The target was a KTSC domain-containing protein from the Bacteroidota/Chlorobiota group, with the sequence: MSKEVDSYKLGNIQVIISETDDPNKFNVDCNDGTYHSEFTVRKYEYENYKRHMNQKIKNGYKAQYEEESGDSDNA

The starting binder was a nanobody, numbered sequentially rather than by an antibody scheme: QVQLVESGGGLVQPGGSLRLSCAASGSISPNNVRGWYRQAPGKQRELVAHIGSDGTTRYADSVKGRFTISRDNAKNTVYLQMNSLKPEDTAVYYCNEPPVRERLGMLFWSTRLSSWGQGTQVTVSS

Predicted starting complex, target first:
């Protein structure tokens, strides 16, 4: 089991922050029931810019849902 | 494309152990997630465990402490070591490596997977 640092909900997105083998990075694991998502973040970014990281998560899910529709609505 | 073959299932007594193997062939993404799933008769398929290419693991609560997912990159194989097996672990076990998309530096994959193999039957019975 990864060492969990933080766990919270962002709307309906479950977010789990855990340690990595890199002492300067955290792993971010997200799940909104439809999609899993994963990325790493520098510890200073999580500690000092968490609001921006959370906005990135929201934007990433928005982008994923736009692609899921399979629409080339711009075409 | 990645092609996956599950093996290692069988009939065991409660408390027994099995090791499942998920061998991959073909093109493997450097940023991949491979998971074990199971489906008991009359139930929906559920995630059991997954492992990322960096070795990060996640487990369903029902198997924590009893099952261990691991990866042998030299063999392109992911294993599920199942210890302290219970009758409720009886199911067909499937391996899957979902298509992964990158958005804004984040990896995404669906919780609803398709393209399932035949799986490997695990039966835990006295």
């Amino acid at each position: 089991m990864s060492k969990e640092v933080d766990s919270y909900k962002l709307g309906n997105i479950q977010v789990i922050i855990s340690e990595t083998d890199d002492p300067n990075k955290f792993n971010v694991d997200c799940n909104d029931g439809t999609y899993h998502s994963e990325f790493t973040v520098r510890k200073y970014e999580y500690e000092n810019y968490k609001r921006h990281m959370n906005q990135k998560i929201k934007n990433g899910y928005k982008a994923q849902y736009e692609e899921e529709s399979g629409d080339s609505d711009n075409a | 494309q990645v092609q996956l073959v599950e093996s290692g299932g069988g009939l065991v007594q409660p408390g027994g152990s099995l090791r499942l193997s998920c061998a991959a062939s073909g093109s493997i993404s450097p940023n991949n997630v491979r998971g074990w799933y199971r489906q008991a008769p009359g139930k929906q398929r559920e995630l059991v465990a997954h492992i990322g290419s960096d070795g990060t693991t996640r487990y369903a609560d029902s198997v924590k402490g009893r099952f261990t997912i691991s990866r042998d990159n030299a063999k392109n194989t992911v294993y599920l070591q199942m210890n302290s097996l219970k009758p409720e672990d009886t199911a067909v076990y499937y391996c899957n490596e979902p298509p992964v998309r990158e958005r804004l530096g984040m990896l995404f994959w669906s919780t609803r997977l398709s393209s399932w193999g035949q799986g490997t039957q695990v039966t835990v019975s006295s």

The nanobody's CDR3 loop lay along the target's His36–Phe39 strand and against a helical surface spanning Lys56 to Glu67, while CDR2 faced the target's acidic Asp29 and Glu38. All structures and effects on binding were computed, not measured, each outcome reflecting how a predicted interface was rated.

## Variant 1

F108L and R112L replaced a ring resting against target Ser37, Gly60, Tyr61 and Gln64, and an arginine grazing Thr34. The pair was predicted to impair binding severely. No reliable pose emerged, so the lost aromatic packing was only a possible cause.

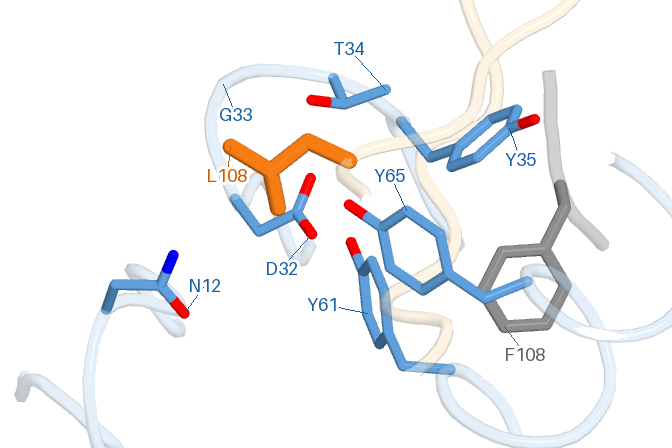
F108L overlaid on the earlier pose near target Tyr35 and Tyr61, with the old side chain gray, the new orange and the target blue. These views use one predicted model apiece and draw its polar contacts as dashes; the text goes by what most predictions agree on, which may be fewer bonds.

## Variant 2

L107H and W109F altered residues whose backbones paired with target Glu38 and His36, respectively; the tryptophan also covered His36 through Glu38. This variant was predicted to bind far worse. It could not be placed confidently, perhaps because the smaller ring supported the pairing less well.

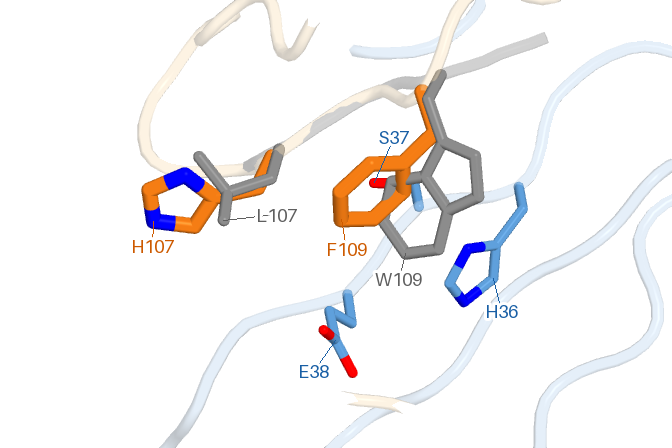
W109F and L107H beside target His36, Ser37 and Glu38.

## Variant 3

R112Q neutralized the arginine that brushed target Thr34. It was predicted to impair binding. Glutamine found no stable partner, although binder Arg101 gained a salt bridge to target Glu68; these contacts did not explain the loss.

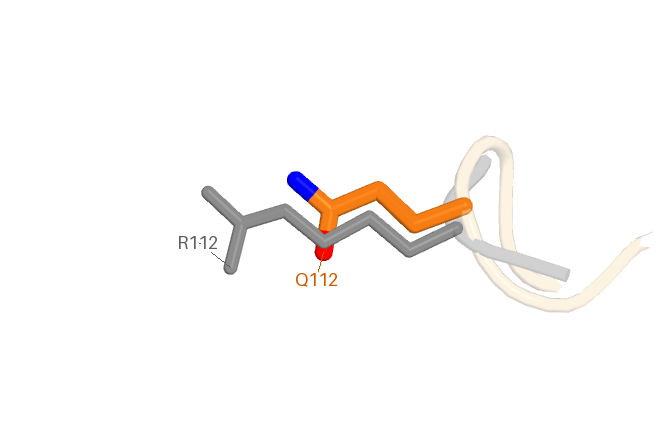
R112Q, with no target residue close enough to draw.

## Variant 4

T56S shortened a threonine lightly touching target Ser2, Asn27 and Glu38, while L104K replaced a leucine lying against Asn59. The result was predicted to bind worse. Serine made no lasting contact, lysine shifted to target Gly60 and Ala63, and binder Leu107 lost its backbone bond to Glu38, suggesting a less well seated loop.

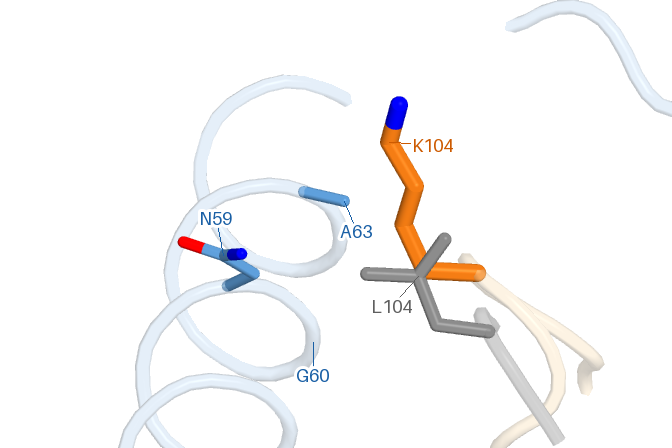
L104K near target Asn59, Gly60 and Ala63.

## Variant 5

G52F added a ring where glycine had no steady contact, and L107K changed a residue bonded through its backbone to target Ser37 and Glu38. Together they were predicted to improve binding, and both entered the working design. Lys107 kept those bonds, Phe52 packed against target Glu38, and binder His50 hydrogen-bonded to that glutamate. Either the added packing or a positive charge near this acid may have helped.

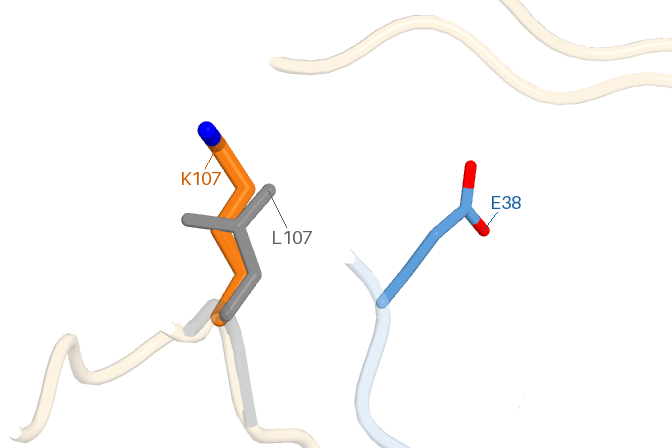
L107K beside target Glu38.

## Variant 6

R101S removed an arginine grazing target Gln64, and L113K replaced a leucine without a stable partner. Predicted binding was essentially unchanged, and neither was kept. Lys113 hydrogen-bonded to target Tyr35 and formed a salt bridge with Glu68, but losses elsewhere, including binder Lys107's backbone bond to Glu38, may have offset these gains.

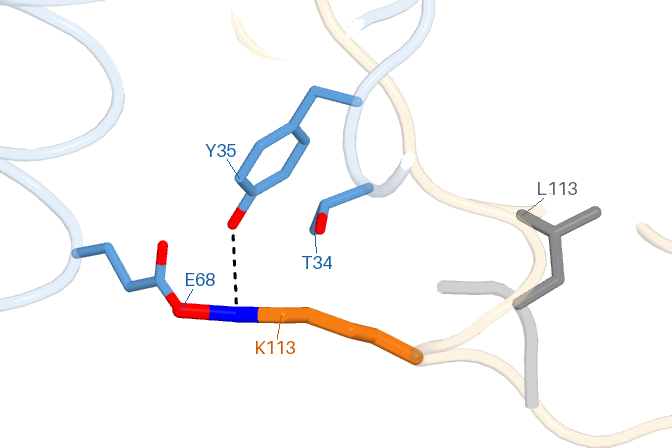
L113K near target Tyr35 and Glu68, with the old binder overlaid on the new pose.

## Variant 7

R112L replaced an arginine that now had no persistent target contact. The variant was predicted to bind worse. Leucine skimmed target Thr34, and backbone pairing with Glu38 was lost. Since glutamine had also fared worse here, positive charge may suit this acidic target even without direct contact.

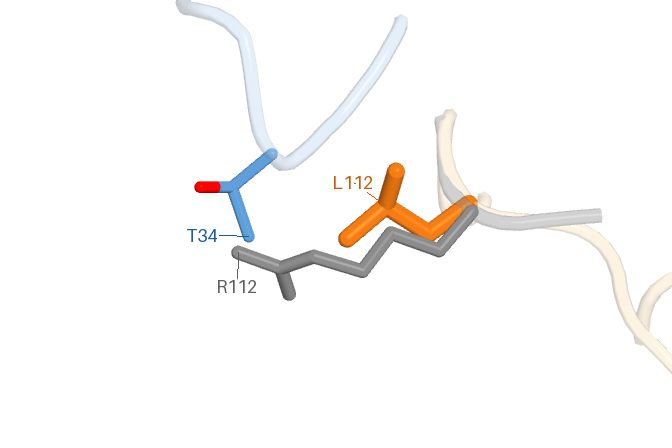
R112L beside target Thr34.

## Variant 8

M106W enlarged a side chain nestled among target Phe39, Lys56, Ile57 and Tyr61. This was predicted to impair binding greatly. Tryptophan occupied much the same site, but binder Thr111 lost backbone bonds to target Gly33 and Thr34. The rigid ring probably displaced the loop where flexible methionine had fitted.

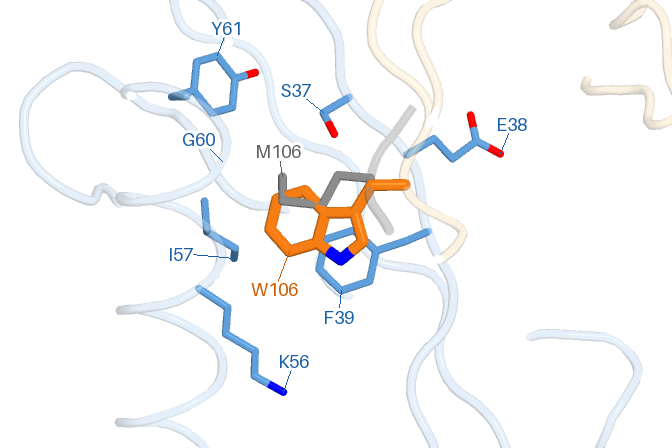
M106W among target Phe39, Lys56, Ile57, Gly60 and Tyr61.

## Variant 9

R103S shortened an arginine lying along target Ala63, Gln64 and Glu67, and F108Y added a hydroxyl to the ring beside Gly60 and Tyr61. The combination was predicted to bind much worse. Serine scarcely reached the helix, while tyrosine hydrogen-bonded to its backbone. Those bonds may not have repaid the cost of burying a hydroxyl, though neither replacement was tested alone.

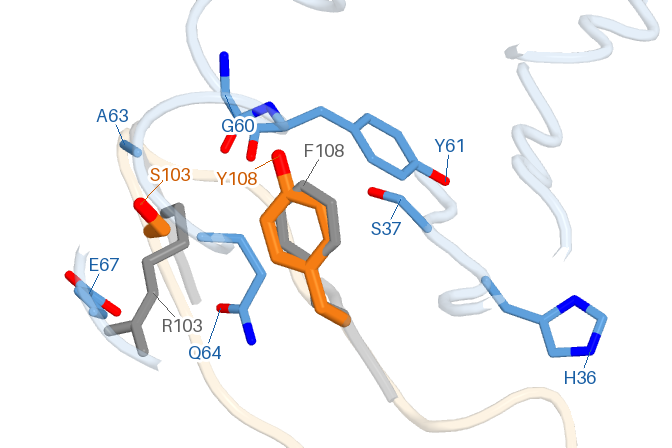
F108Y and R103S near target Gly60, Tyr61, Gln64 and Glu67.

## Variant 10

K107N changed the lysine paired with target Glu38, and S110L enlarged a serine lightly touching Thr34, Tyr35 and His36. They were predicted to impair binding sharply. Without a dependable pose, lost charge and crowding beside the strand remained conjectures.

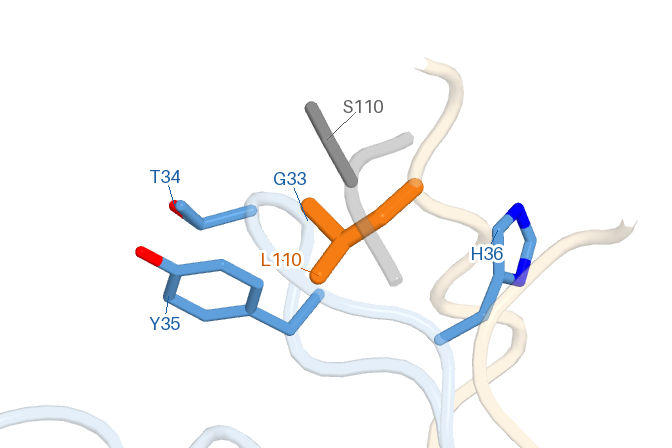
S110L overlaid on the earlier pose beside target Thr34, Tyr35 and His36.

## Variant 11

F52Y put a hydroxyl on the ring resting against target Glu38. The tyrosine version was predicted to bind worse. It only grazed the glutamate, suggesting that the added polar group did not suit this position.

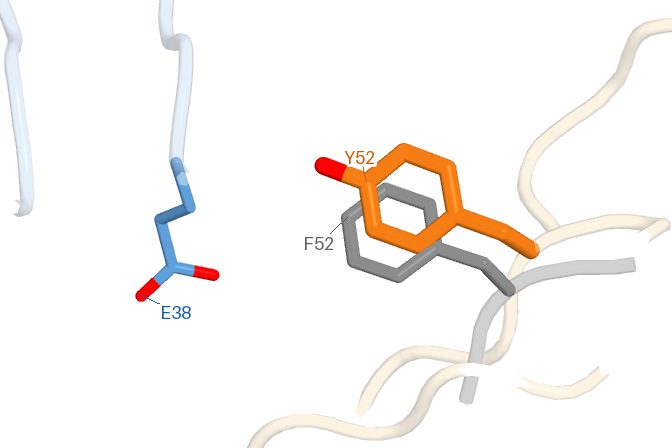
F52Y beside target Glu38.

## Variant 12

F52Y, beside target Glu38, was next combined with W109F, which shrank the ring covering His36 through Glu38. This pair was predicted to bind far worse. Tyr52 hydrogen-bonded to Glu38 while binder His50 ceased to, and Phe109 no longer packed against target Ser37. The larger loss than with F52Y alone pointed to a need for tryptophan's broad surface.

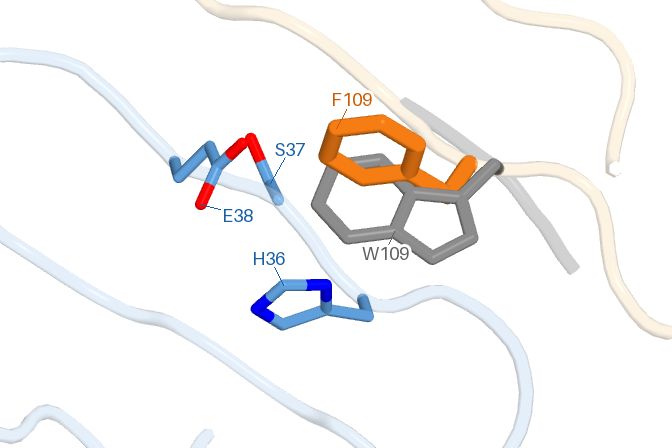
W109F against target His36, Ser37 and Glu38.

## Variant 13

R103I replaced the arginine hydrogen-bonded to target Gln64, and T111L a threonine bonded to Gly33 and Thr34 and touching Tyr35 and His36. The variant was predicted to bind better and became the working design. Ile103 packed against target Ala63 and Gln64, and Leu111 against His36. Binder Arg101 gained a salt bridge to target Asp71, and binder Ser110 bonded to the Thr34 backbone. Nonpolar packing, with neighbors supplying polar contacts, plausibly outweighed the lost bonds.

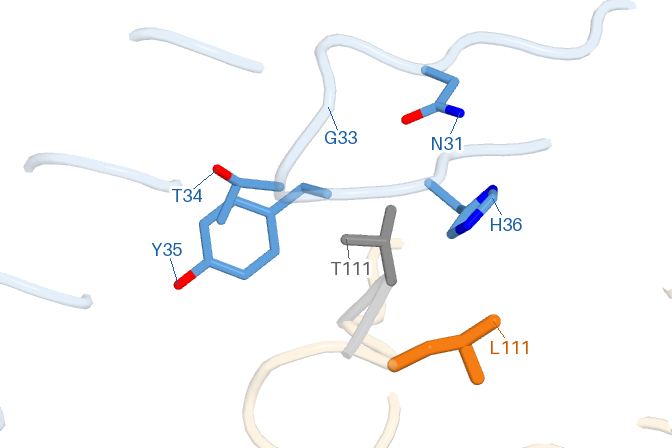
T111L near target Gly33, Thr34, Tyr35 and His36.

## Variant 14

R58P replaced the arginine that formed salt bridges with target Asp29 and Glu38. It was predicted to impair binding severely. Proline still touched Glu38 but could complement neither charge, the likely reason for the loss.

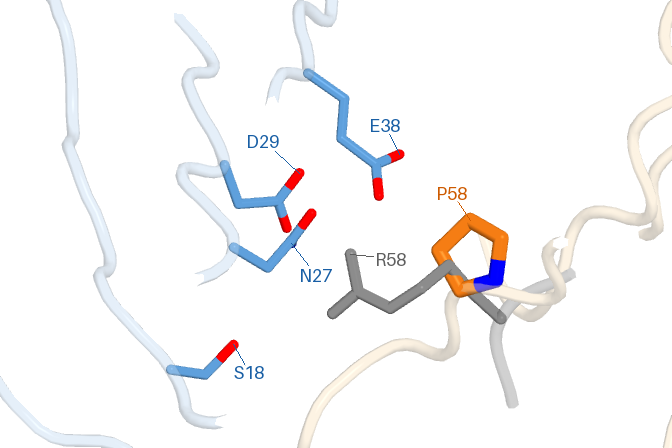
R58P near target Asn27, Asp29 and Glu38.

## Variant 15

F108R and W109Y changed the ring between target Ser37 and the helix, and its neighbor covering His36 through Glu38. The resulting nanobody was predicted to bind much worse. No trustworthy pose was obtained; burying a charge and shrinking the tryptophan could each have contributed.

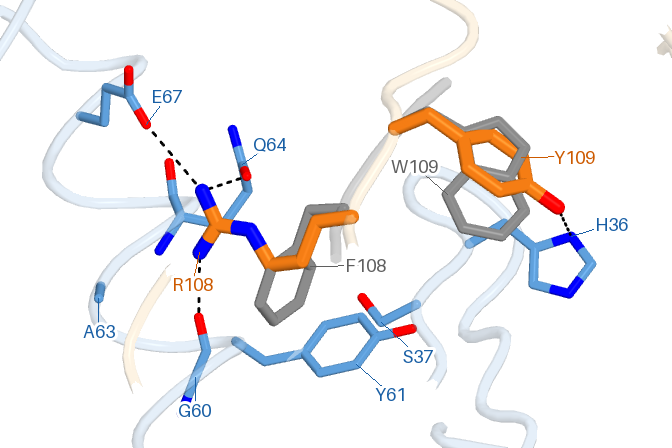
F108R and W109Y near target His36, Ser37, Tyr61 and Gln64.

## Variant 16

R58H replaced the arginine bridging target Asp29 and Glu38, and F108Q the ring against Ser37, Gly60, Tyr61 and Gln64. These were predicted to impair binding greatly. Histidine merely brushed Asp29, while glutamine hydrogen-bonded to Ser37 but left Gly60 and Tyr61. Lost charge pairing and lost nonpolar packing probably both mattered.

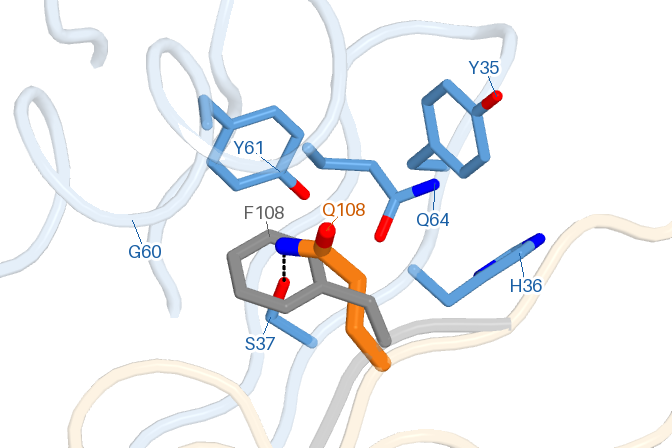
F108Q among target Tyr35, Ser37, Gly60, Tyr61 and Gln64.

## Variant 17

L104I altered the leucine on target Asn59, and F108L the ring between Ser37 and the helix. The variant was predicted to bind worse. Ile104 additionally reached target Lys56, but Leu108 missed Gly60. A flat ring may better cover the helix surface that a glycine leaves exposed, although the two effects were not separated.

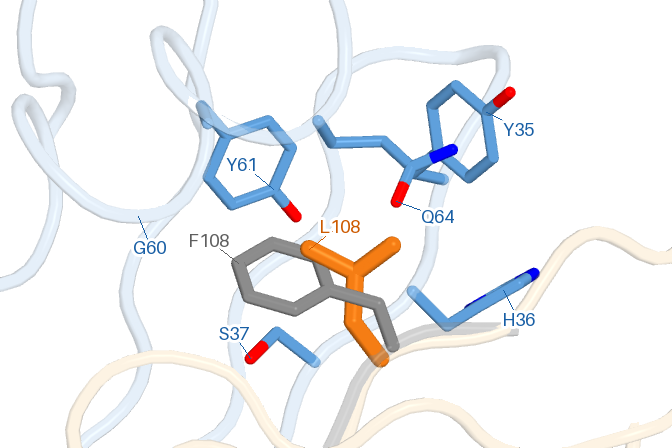
F108L among target Ser37, Gly60, Tyr61 and Gln64.

## Variant 18

P98A replaced a proline at the base of CDR3 that had no steady target contact. It was predicted to improve binding and joined the working design. Alanine likewise found no partner, though binder Arg58 gained packing against target Asn27. The loop may have relaxed, but the contacts offered little explanation.

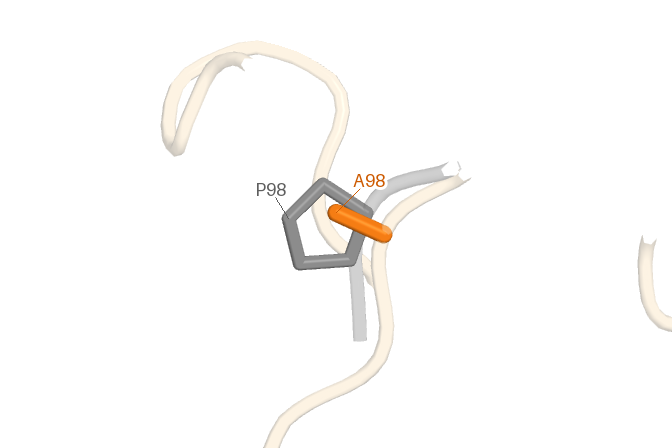
P98A, with no target residue near enough to show.

## Variant 19

F52L removed the ring on target Glu38, and G105F enlarged a glycine skimming Glu38 and Phe39. Together they were predicted to impair binding markedly. Neither new side chain held a target contact. Lost packing, or the loss of a backbone shape favored by glycine, may have been responsible.

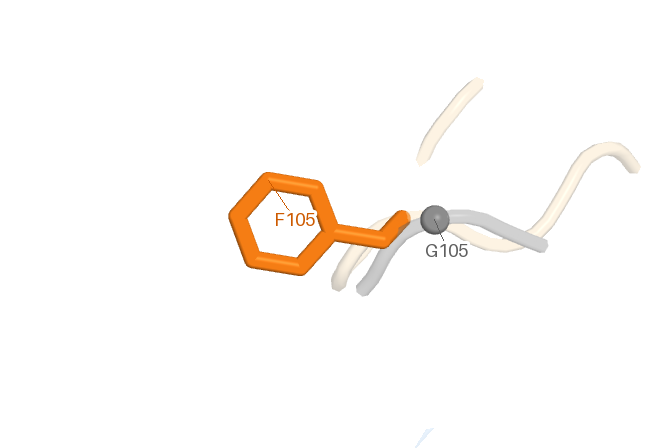
G105F, with no target residue within drawing range.

## The final design and the target's preferences

The best design, variant 18, carried G52F, P98A, R103I, L107K and T111L and was predicted to bind far better than the start, with a confidently modelled interface.

Its sequence was: QVQLVESGGGLVQPGGSLRLSCAASGSISPNNVRGWYRQAPGKQRELVAHIFSDGTTRYADSVKGRFTISRDNAKNTVYLQMNSLKPEDTAVYYCNEAPVREILGMKFWSLRLSSWGQGTQVTVSS

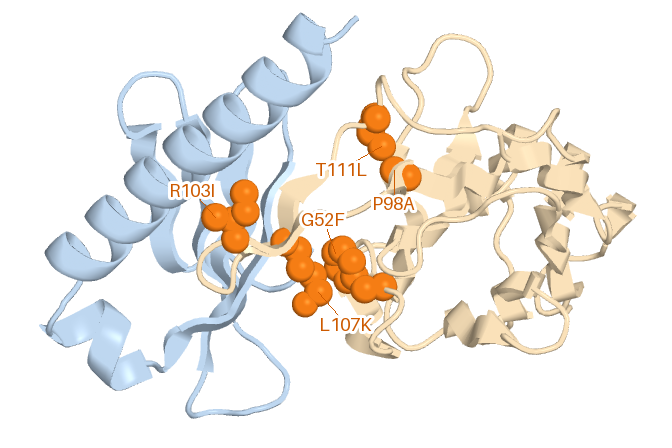
The final complex, with the target pale blue, the binder pale orange and side chains differing from the start as orange spheres.

The predictions favored a CDR3 that paired with the target's His36–Glu38 strand through the backbones of binder positions 107 and 109. Around this pairing they favored flexible, nonpolar Met106 against target Phe39 and Ile57, unsubstituted aromatic Phe108 against Gly60 and Tyr61, and broad Trp109 over the strand. In CDR2, positively charged Arg58 suited target Asp29 and Glu38, with the binder's Phe52 and His50 also engaging the latter.

Lysine at binder position 107 and aliphatic residues at 103 and 111 were favored only as parts of paired replacements, whereas Ala98 and Arg112 were preferred despite little or no contact. The predictions argued against removing the charge at 58 or 112, enlarging 106, and making the rings at 52, 108 or 109 smaller or more polar, even where a new hydrogen bond formed.